How does a protein get a grip on a surface crowded with charge? On our target, acylphosphatase, a helix lies beside a stretch of beta sheet, and small hydrophobic side chains sit among glutamates and arginines. A binder has to cover the greasy parts without stranding those charges away from water. All the structures and outcomes we will discuss are computed, and none comes from an assay.

Here is the target: MSEQTEDRRRAHVFVTGRVQGVFFRATTRDRAEAVGVDGWVRNLEDGRVEAVFEGTDEQVTEMVEFCHEGSPAASVEAVEVEREPPEGLSGFDVRR

And here is the starting nanobody, numbered sequentially along its chain: EVQLVESGGGLVQAGGSLRLSCVASGISLGDGYMAWYRQPPGNERDWVATIIDDWTLYADSVKGRFTVSRDNAKNTLYLQMNSLEPEDTATYYCWDQKNKIWGQGTLVTVSS

Computed backbone of the complex, before any changes:
């Protein structure tokens, strides 16, 4: 019997551009809560935004696609993406 | 001597279809991270689609109309564009994330 089973996925992303001080983290959290994805987002000292998303393939896909647009005031130049084994995160946090 | 060369652009009527190709030389595409971007006339370069291994990602504006794929035997990345709209008019570029290189671009013009 063959059924399509969705595995839990994890994506680790780094977002480059004018992405700090433009509500990127808050907008990411709001979208993550609407989508139902687990993970976190934080600002890095070098000016990038770092995020991790865990969930179904569809949930993670939607969040990584969002990172290419970012918040309304953001100007995203690049999104680097790495797939990782899931860690079993629960909820979505804005980290410092 | 690594190059990405796009082709397949041209003039097409709204509602039409076009398939872009991006041929890599000097590297093997493998399962690497490749993307399509586009630059509309007089505007900044916008992300269109990404493929990582078998995982595909799309900008909202093209989702359901464009499909990114690759053929490793031909060392080629593809972008199938269906239901084209005038707003899709742009120079399309492929991008290799690992080597941080852009192709030279191929112009797509969609007339109403």
């Amino acid at each position: 019997m063959s059924e399509q089973t969705e595995d839990r996925r994890r994506a680790h992303v780094f977002v480059t551009g004018r992405v700090q001080g433009v509500f990127f983290r808050a907008t990411t959290r709001d979208r993550a809560e609407a989508v139902g994805v687990d993970g976190w987002v934080r600002n890095l000292e070098d000016g990038r935004v770092e995020a991790v998303f865990e969930g179904t393939d569809e949930q993670v896909t939607e969040m990584v696609e969002f990172c290419h647009e970012g918040s309304p005031a953001a100007s995203v130049e690049a999104v680097e993406v790495e797939r990782e084994p899931p860690e079993g995160l629960s909820g979505f946090d804005v980290r410092r | 001597e690594v190059q990405l060369v796009e082709s397949g652009g041209g003039l097409v009527q709204a509602g039409g279809s076009l398939r872009l190709s991006c041929v890599a030389s000097g590297i093997s595409l493998g399962d690497g991270y490749m993307a399509w971007y586009r630059q509309p006339p007089g505007n900044e370069r916008d992300w269109v689609a990404t493929i990582i291994d078998d995982w595909t990602l799309y900008a909202d504006s093209v989702k359901g109309r464009f499909t990114v794929s690759r053929d490793n035997a031909k060392n080629t990345l593809y972008l199938q564009m269906n239901s084209l709209e005038p707003e899709d008019t742009a120079t399309y570029y492929c991008w290799d994330q690992k080597n941080k290189i852009w192709g030279q671009g191929t112009l797509v013009t969609v007339s109403s």

At the outset, the binder's CDR2 spans helix and sheet. Its Trp55 lies against the target's Val60, Val64, Val81 and Arg83, while its Lys63 and Lys100 pair with the target's Glu65 and Glu80. A script picks mutations, and each design is compared with the best so far, which I call the working design.

We begin with Y33F+W55V, and predicted binding is greatly diminished. No reliable complex emerges. The binder's Tyr33 only grazes the target, whereas Trp55 has several packing partners and a hydrogen bond to the target's Thr61. Shrinking that indole to valine is the likelier cause, though the mutations are not separated.

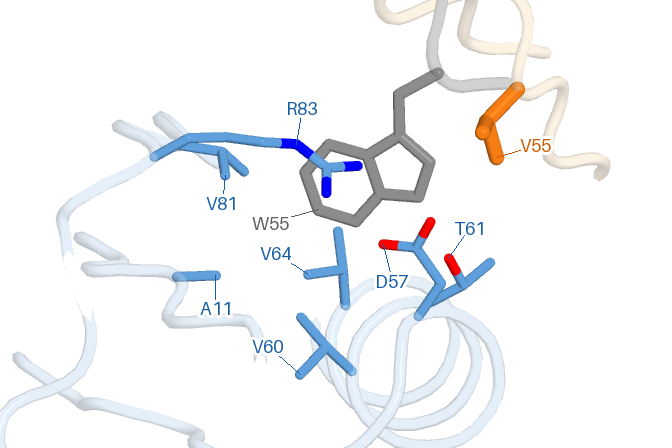
W55V near the target's Val60, Thr61, Val64, Val81 and Arg83, with the old side chain gray, the new one orange and target residues blue. Each close-up shows one of several predicted models, with close polar atoms joined by dashes; the text goes by what most predictions agree on, which may be fewer bonds.

The D54P+L57M variant binds more favorably in the model and becomes the working design. Proline gives up a salt bridge to the target's Arg83, but the backbone of binder Asp53 now bonds to that arginine. Met57 keeps leucine's partners on the helix, while Trp55 trades the target's Val64 and Val81 for Arg9 and Asp57. Proline may favor a better-fitting loop shape.

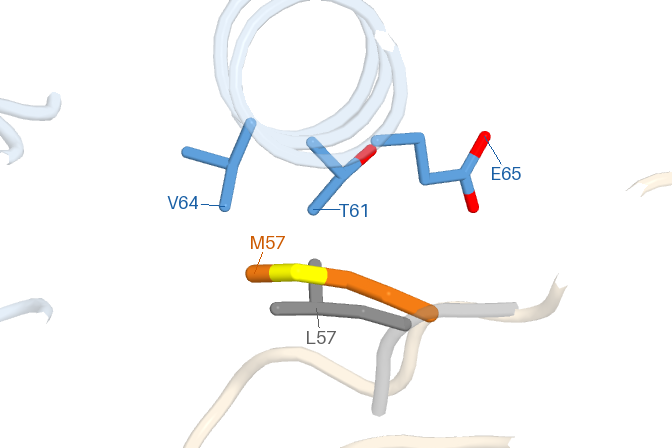
L57M beside the target's Thr61, Val64 and Glu65.

With D31G+Y33M+W55Y, the predicted interaction is severely undermined, and we discard the design. No convincing pose is found. The mutations remove binder Asp31's salt bridge to the target's Arg83, Tyr33's hydrogen bonds and the broad indole of Trp55, so the blame could be shared.

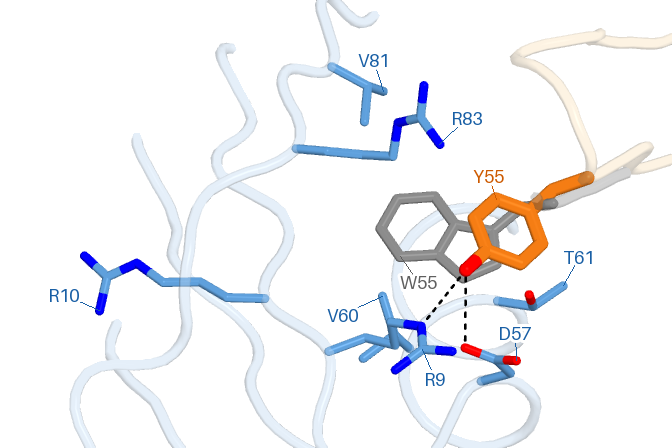
W55Y among the target's Arg9, Asp57, Val60, Thr61 and Arg83.

Introduced into the working design, D31S+M34T+Q97T produces a loss in predicted binding. Serine forfeits the Arg83 salt bridge. The binder's Gln97 hydrogen-bonds to the target's Val81 backbone and Glu82, whereas threonine, probably too short, only brushes Glu80. Binder position 34 makes no lasting contact either way.

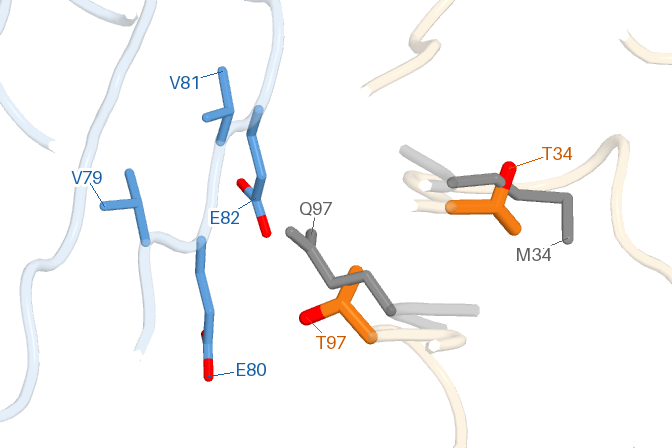
Q97T and M34T, with target residues Val79 through Glu82.

Y33M+D53Q makes the nanobody bind better in the calculation, and we keep both. The contacts do not explain why: methionine loses tyrosine's hydrogen bonds to the target's His68 and Val79, and glutamine keeps the same backbone bond to Arg83. Shedding a negative charge near this acidic surface may help.

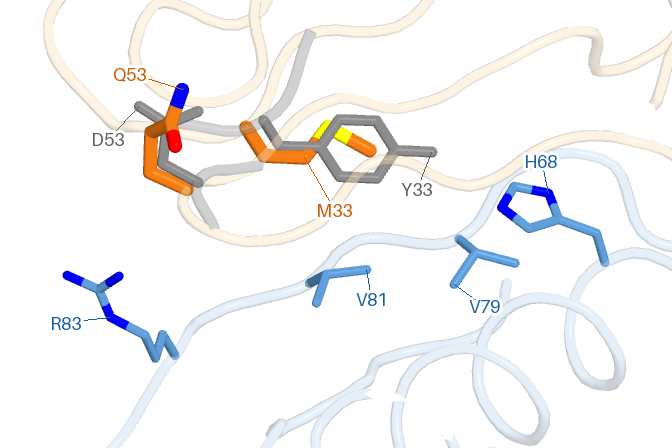
Y33M and D53Q, with the target's His68, Val79, Val81 and Arg83.

Next is Q53D+P54D+Q97F, and predicted binding falls sharply. Neither aspartate holds on to the target's Arg83. Phenylalanine still rests on the target's Glu80 but cannot make glutamine's hydrogen bonds. Notice that restoring Asp54 does not restore its original salt bridge.

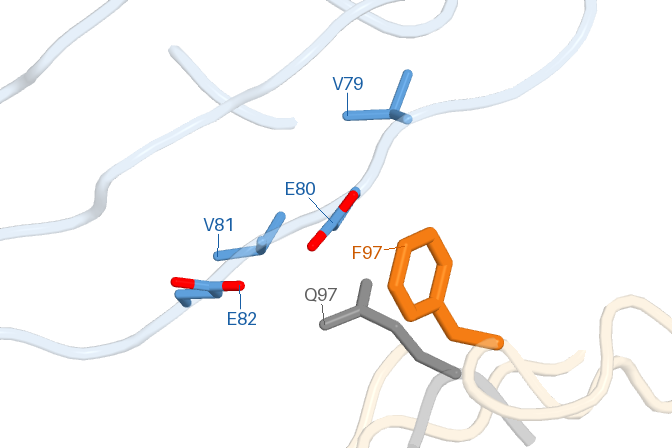
Q97F beside target residues Val79 through Glu82.

In the modelled complex, I52L+M57A+Y58A binds far less favorably. Leu52 adds contact with the target's Arg83, but Ala57 no longer reaches Thr61 or Val64, and the binder's position 58 loses its backbone bond to Glu65. Uncovering the helix plausibly costs more than leucine supplies.

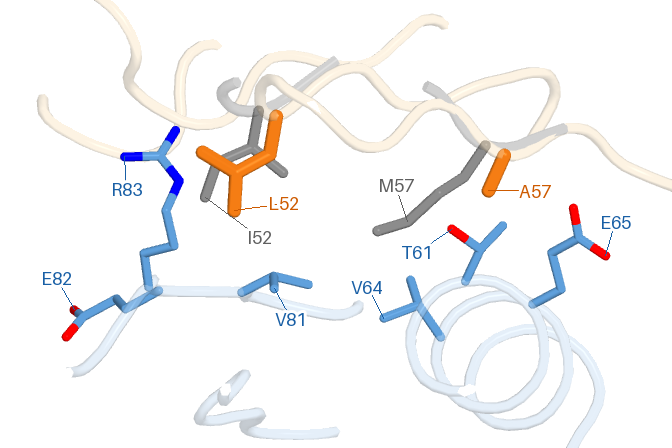
I52L and M57A, with the target's Thr61, Val64, Glu65 and Val81 through Arg83.

Under Y58P+Q97N+K100N, the computed interaction is badly weakened. The nanobody adopts another pose, with its new asparagines near the target's Thr27, Asp30 and Arg31. Proline has no backbone NH to offer Glu65, and asparagine cannot replace lysine's salt bridge to Glu80, so two original anchors are gone.

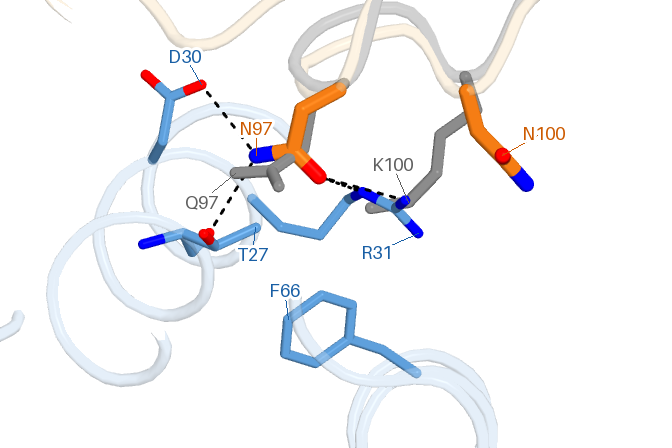
Q97N and K100N near the target's Thr27, Asp30 and Arg31, with the old binder laid onto the new pose.

T50L+W55F produces a large loss in predicted binding. Here too the pose changes, and both new side chains settle on the target's Phe23. Phenylalanine is smaller than tryptophan and lacks the ring NH for bonding to the target's Asp57, although the bulkier Leu50 could also contribute.

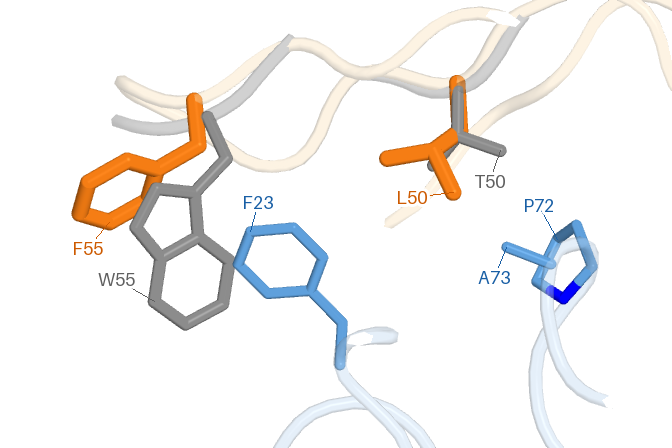
W55F and T50L near the target's Phe23, Pro72 and Ala73, with the old binder laid onto the new pose.

M34L+Q53D+M57F makes the modelled binding much worse. Each mutated position keeps its contact pattern, so the size of the drop is hard to explain. Elsewhere, binder Trp55 loses the target's Thr61, and binder Gln97 its bond to Glu82. A rigid ring at 57 or the returning charge at 53 may be responsible.

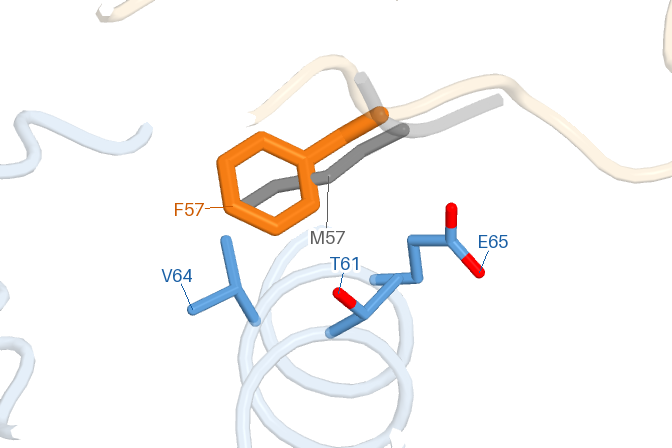
M57F against the target's Thr61, Val64 and Glu65.

Now take I52K+P54I+Y58R, for which predicted binding is greatly reduced. With no trustworthy pose, we can only reason from the working design. There, binder position 52 covers the target's Val81 near Arg83, probably an unwelcome place for a positive charge.

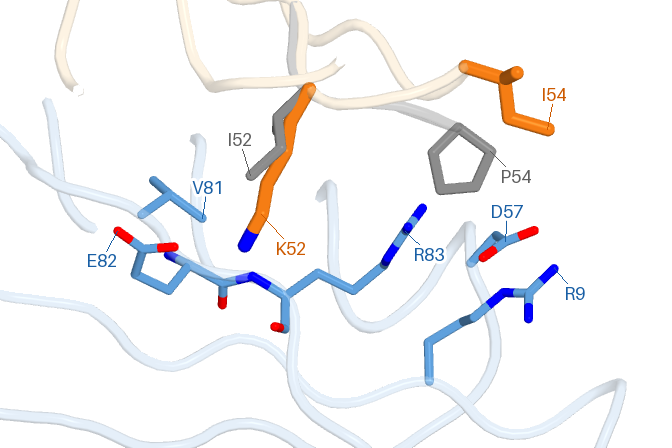
I52K and P54I laid onto the earlier pose, near the target's Arg9 and Val81 through Arg83.

The M33G+I52L+Q97M variant is computed to bind more favorably, and it becomes our working design. Leu52 extends to the target's Arg83, and Met97 exchanges glutamine's hydrogen bonds for packing on Glu80 and Val81. The binder's Tyr37 and Trp95 now reach the target's Ala78, and Tyr37 bonds to the Val79 backbone. Glycine may make room for this approach, but the credit belongs to the trio.

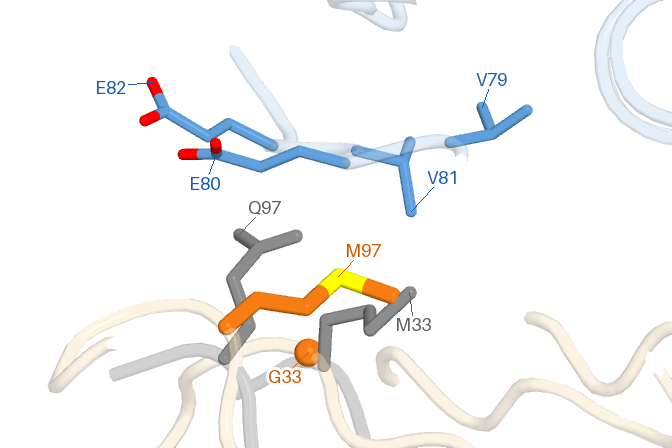
Q97M and M33G, with target residues Val79 through Glu82.

With T50I+P54I+Y58F, the predicted interaction is strongly undermined. Ile50 gains packing on the target's Val81, but binder Tyr37 moves from the strand to the target's His68. The backbone bonds from binder positions 53 and 58 disappear as well. Added bulk seems to shift the whole fit.

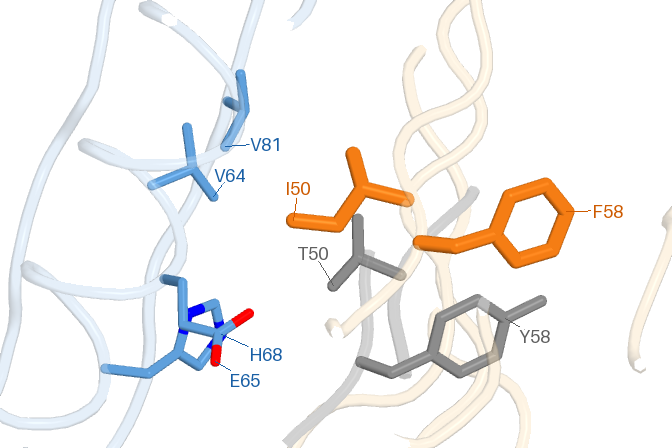
T50I and Y58F, with the target's Val64, Glu65, His68 and Val81.

M57L+Y58L produces essentially no net change in predicted binding, so the working design stands. Leu57 covers the same three helix residues as methionine. Leu58 loses the backbone bond to the target's Glu65, which suggests that this bond is dispensable here.

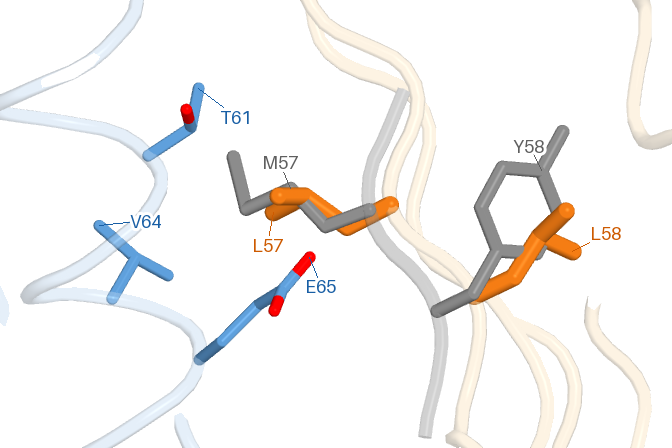
M57L and Y58L beside the target's Thr61, Val64 and Glu65.

T50K+K100G makes the nanobody bind far worse in the calculation, leaving no credible pose. Glycine removes the salt bridge to the target's Glu80. Lysine, meanwhile, puts a long, charged chain where threonine just skims the target's His68 and Val81. Either could be costly.

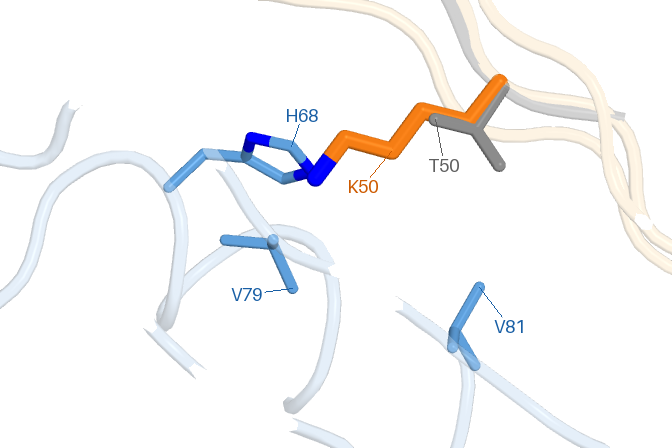
T50K laid onto the earlier pose, near the target's His68, Val79 and Val81.

When we examine L52I+P54D, predicted binding is diminished. Isoleucine retains only the target's Val81, and aspartate finds no stable partner. Binder Gln53 loses its bond to Arg83, while Trp55 swings from the target's Asp57 back toward Thr61 and Val81. This partly reverses the rearrangement that accompanied proline's arrival.

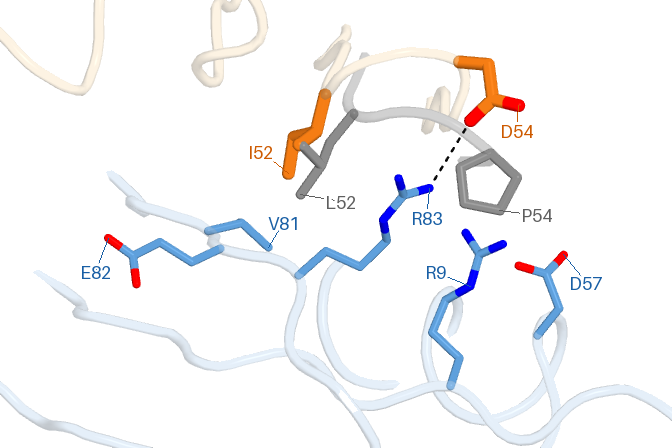
L52I and P54D, with the target's Arg9, Asp57 and Val81 through Arg83.

In the model, L52V+Y58F binds about as favorably as the working design, which we retain. Valine also keeps only the target's Val81, and Phe58 preserves the backbone bond to Glu65. Leucine's extra reach therefore looks optional, pointing to P54D as the likelier liability in the previous design.

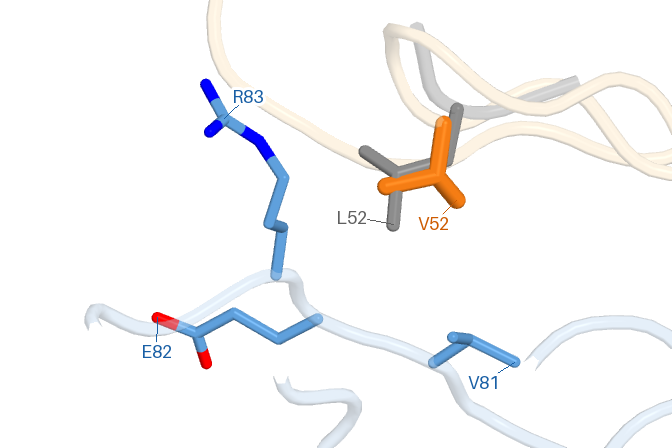
L52V beside the target's Val81, Glu82 and Arg83.

The best design overall thus carries Y33G+I52L+D53Q+D54P+L57M+Q97M. It is predicted to bind far better than the starting nanobody, with a confidently modelled interface.

Its sequence is: EVQLVESGGGLVQAGGSLRLSCVASGISLGDGGMAWYRQPPGNERDWVATILQPWTMYADSVKGRFTVSRDNAKNTLYLQMNSLEPEDTATYYCWDMKNKIWGQGTLVTVSS

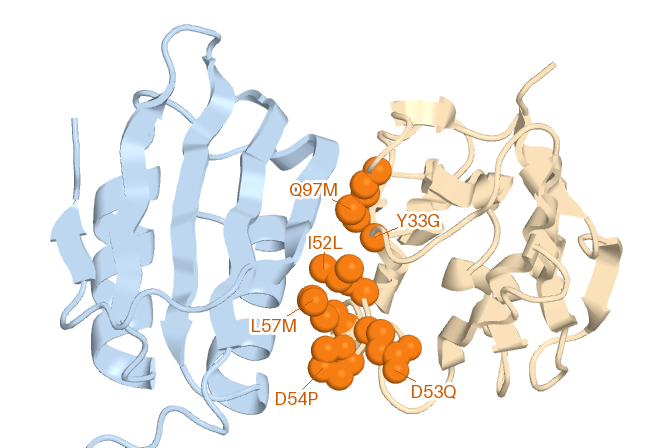
The final complex, with the target pale blue, the binder pale orange and side chains that differ from the start as orange spheres.

So what does this target want? The predictions favor tryptophan at binder position 55, spread across the target's Arg9, Ala11, Val60, Thr61 and Arg83 and hydrogen-bonded to Asp57. Beside it, they favor Pro54 and a neutral Gln53, whose backbone holds Arg83. Position 52 suits an aliphatic side chain over the target's Val81, and position 57 suits methionine or leucine along the helix. Position 58 tolerates phenylalanine or leucine in place of tyrosine.

Along the strand, the favored combination is Gly33 and Met97, with Tyr37 and Trp95 against the target's Ala78 and Val79. The binder's Trp47 covers the target's Glu65 and His68, and its Lys63 and Lys100 pair with Glu65 and Glu80.

The predictions argue against shrinking Trp55, enlarging Thr50, returning aspartate to 53 or 54, placing lysine at 52, using alanine or phenylalanine at 57, and removing Lys100. Each of those mutations came with others, so treat them as cautions. The favored binder lays well-fitted hydrophobic side chains across helix and sheet, and meets the target's glutamates with lysines.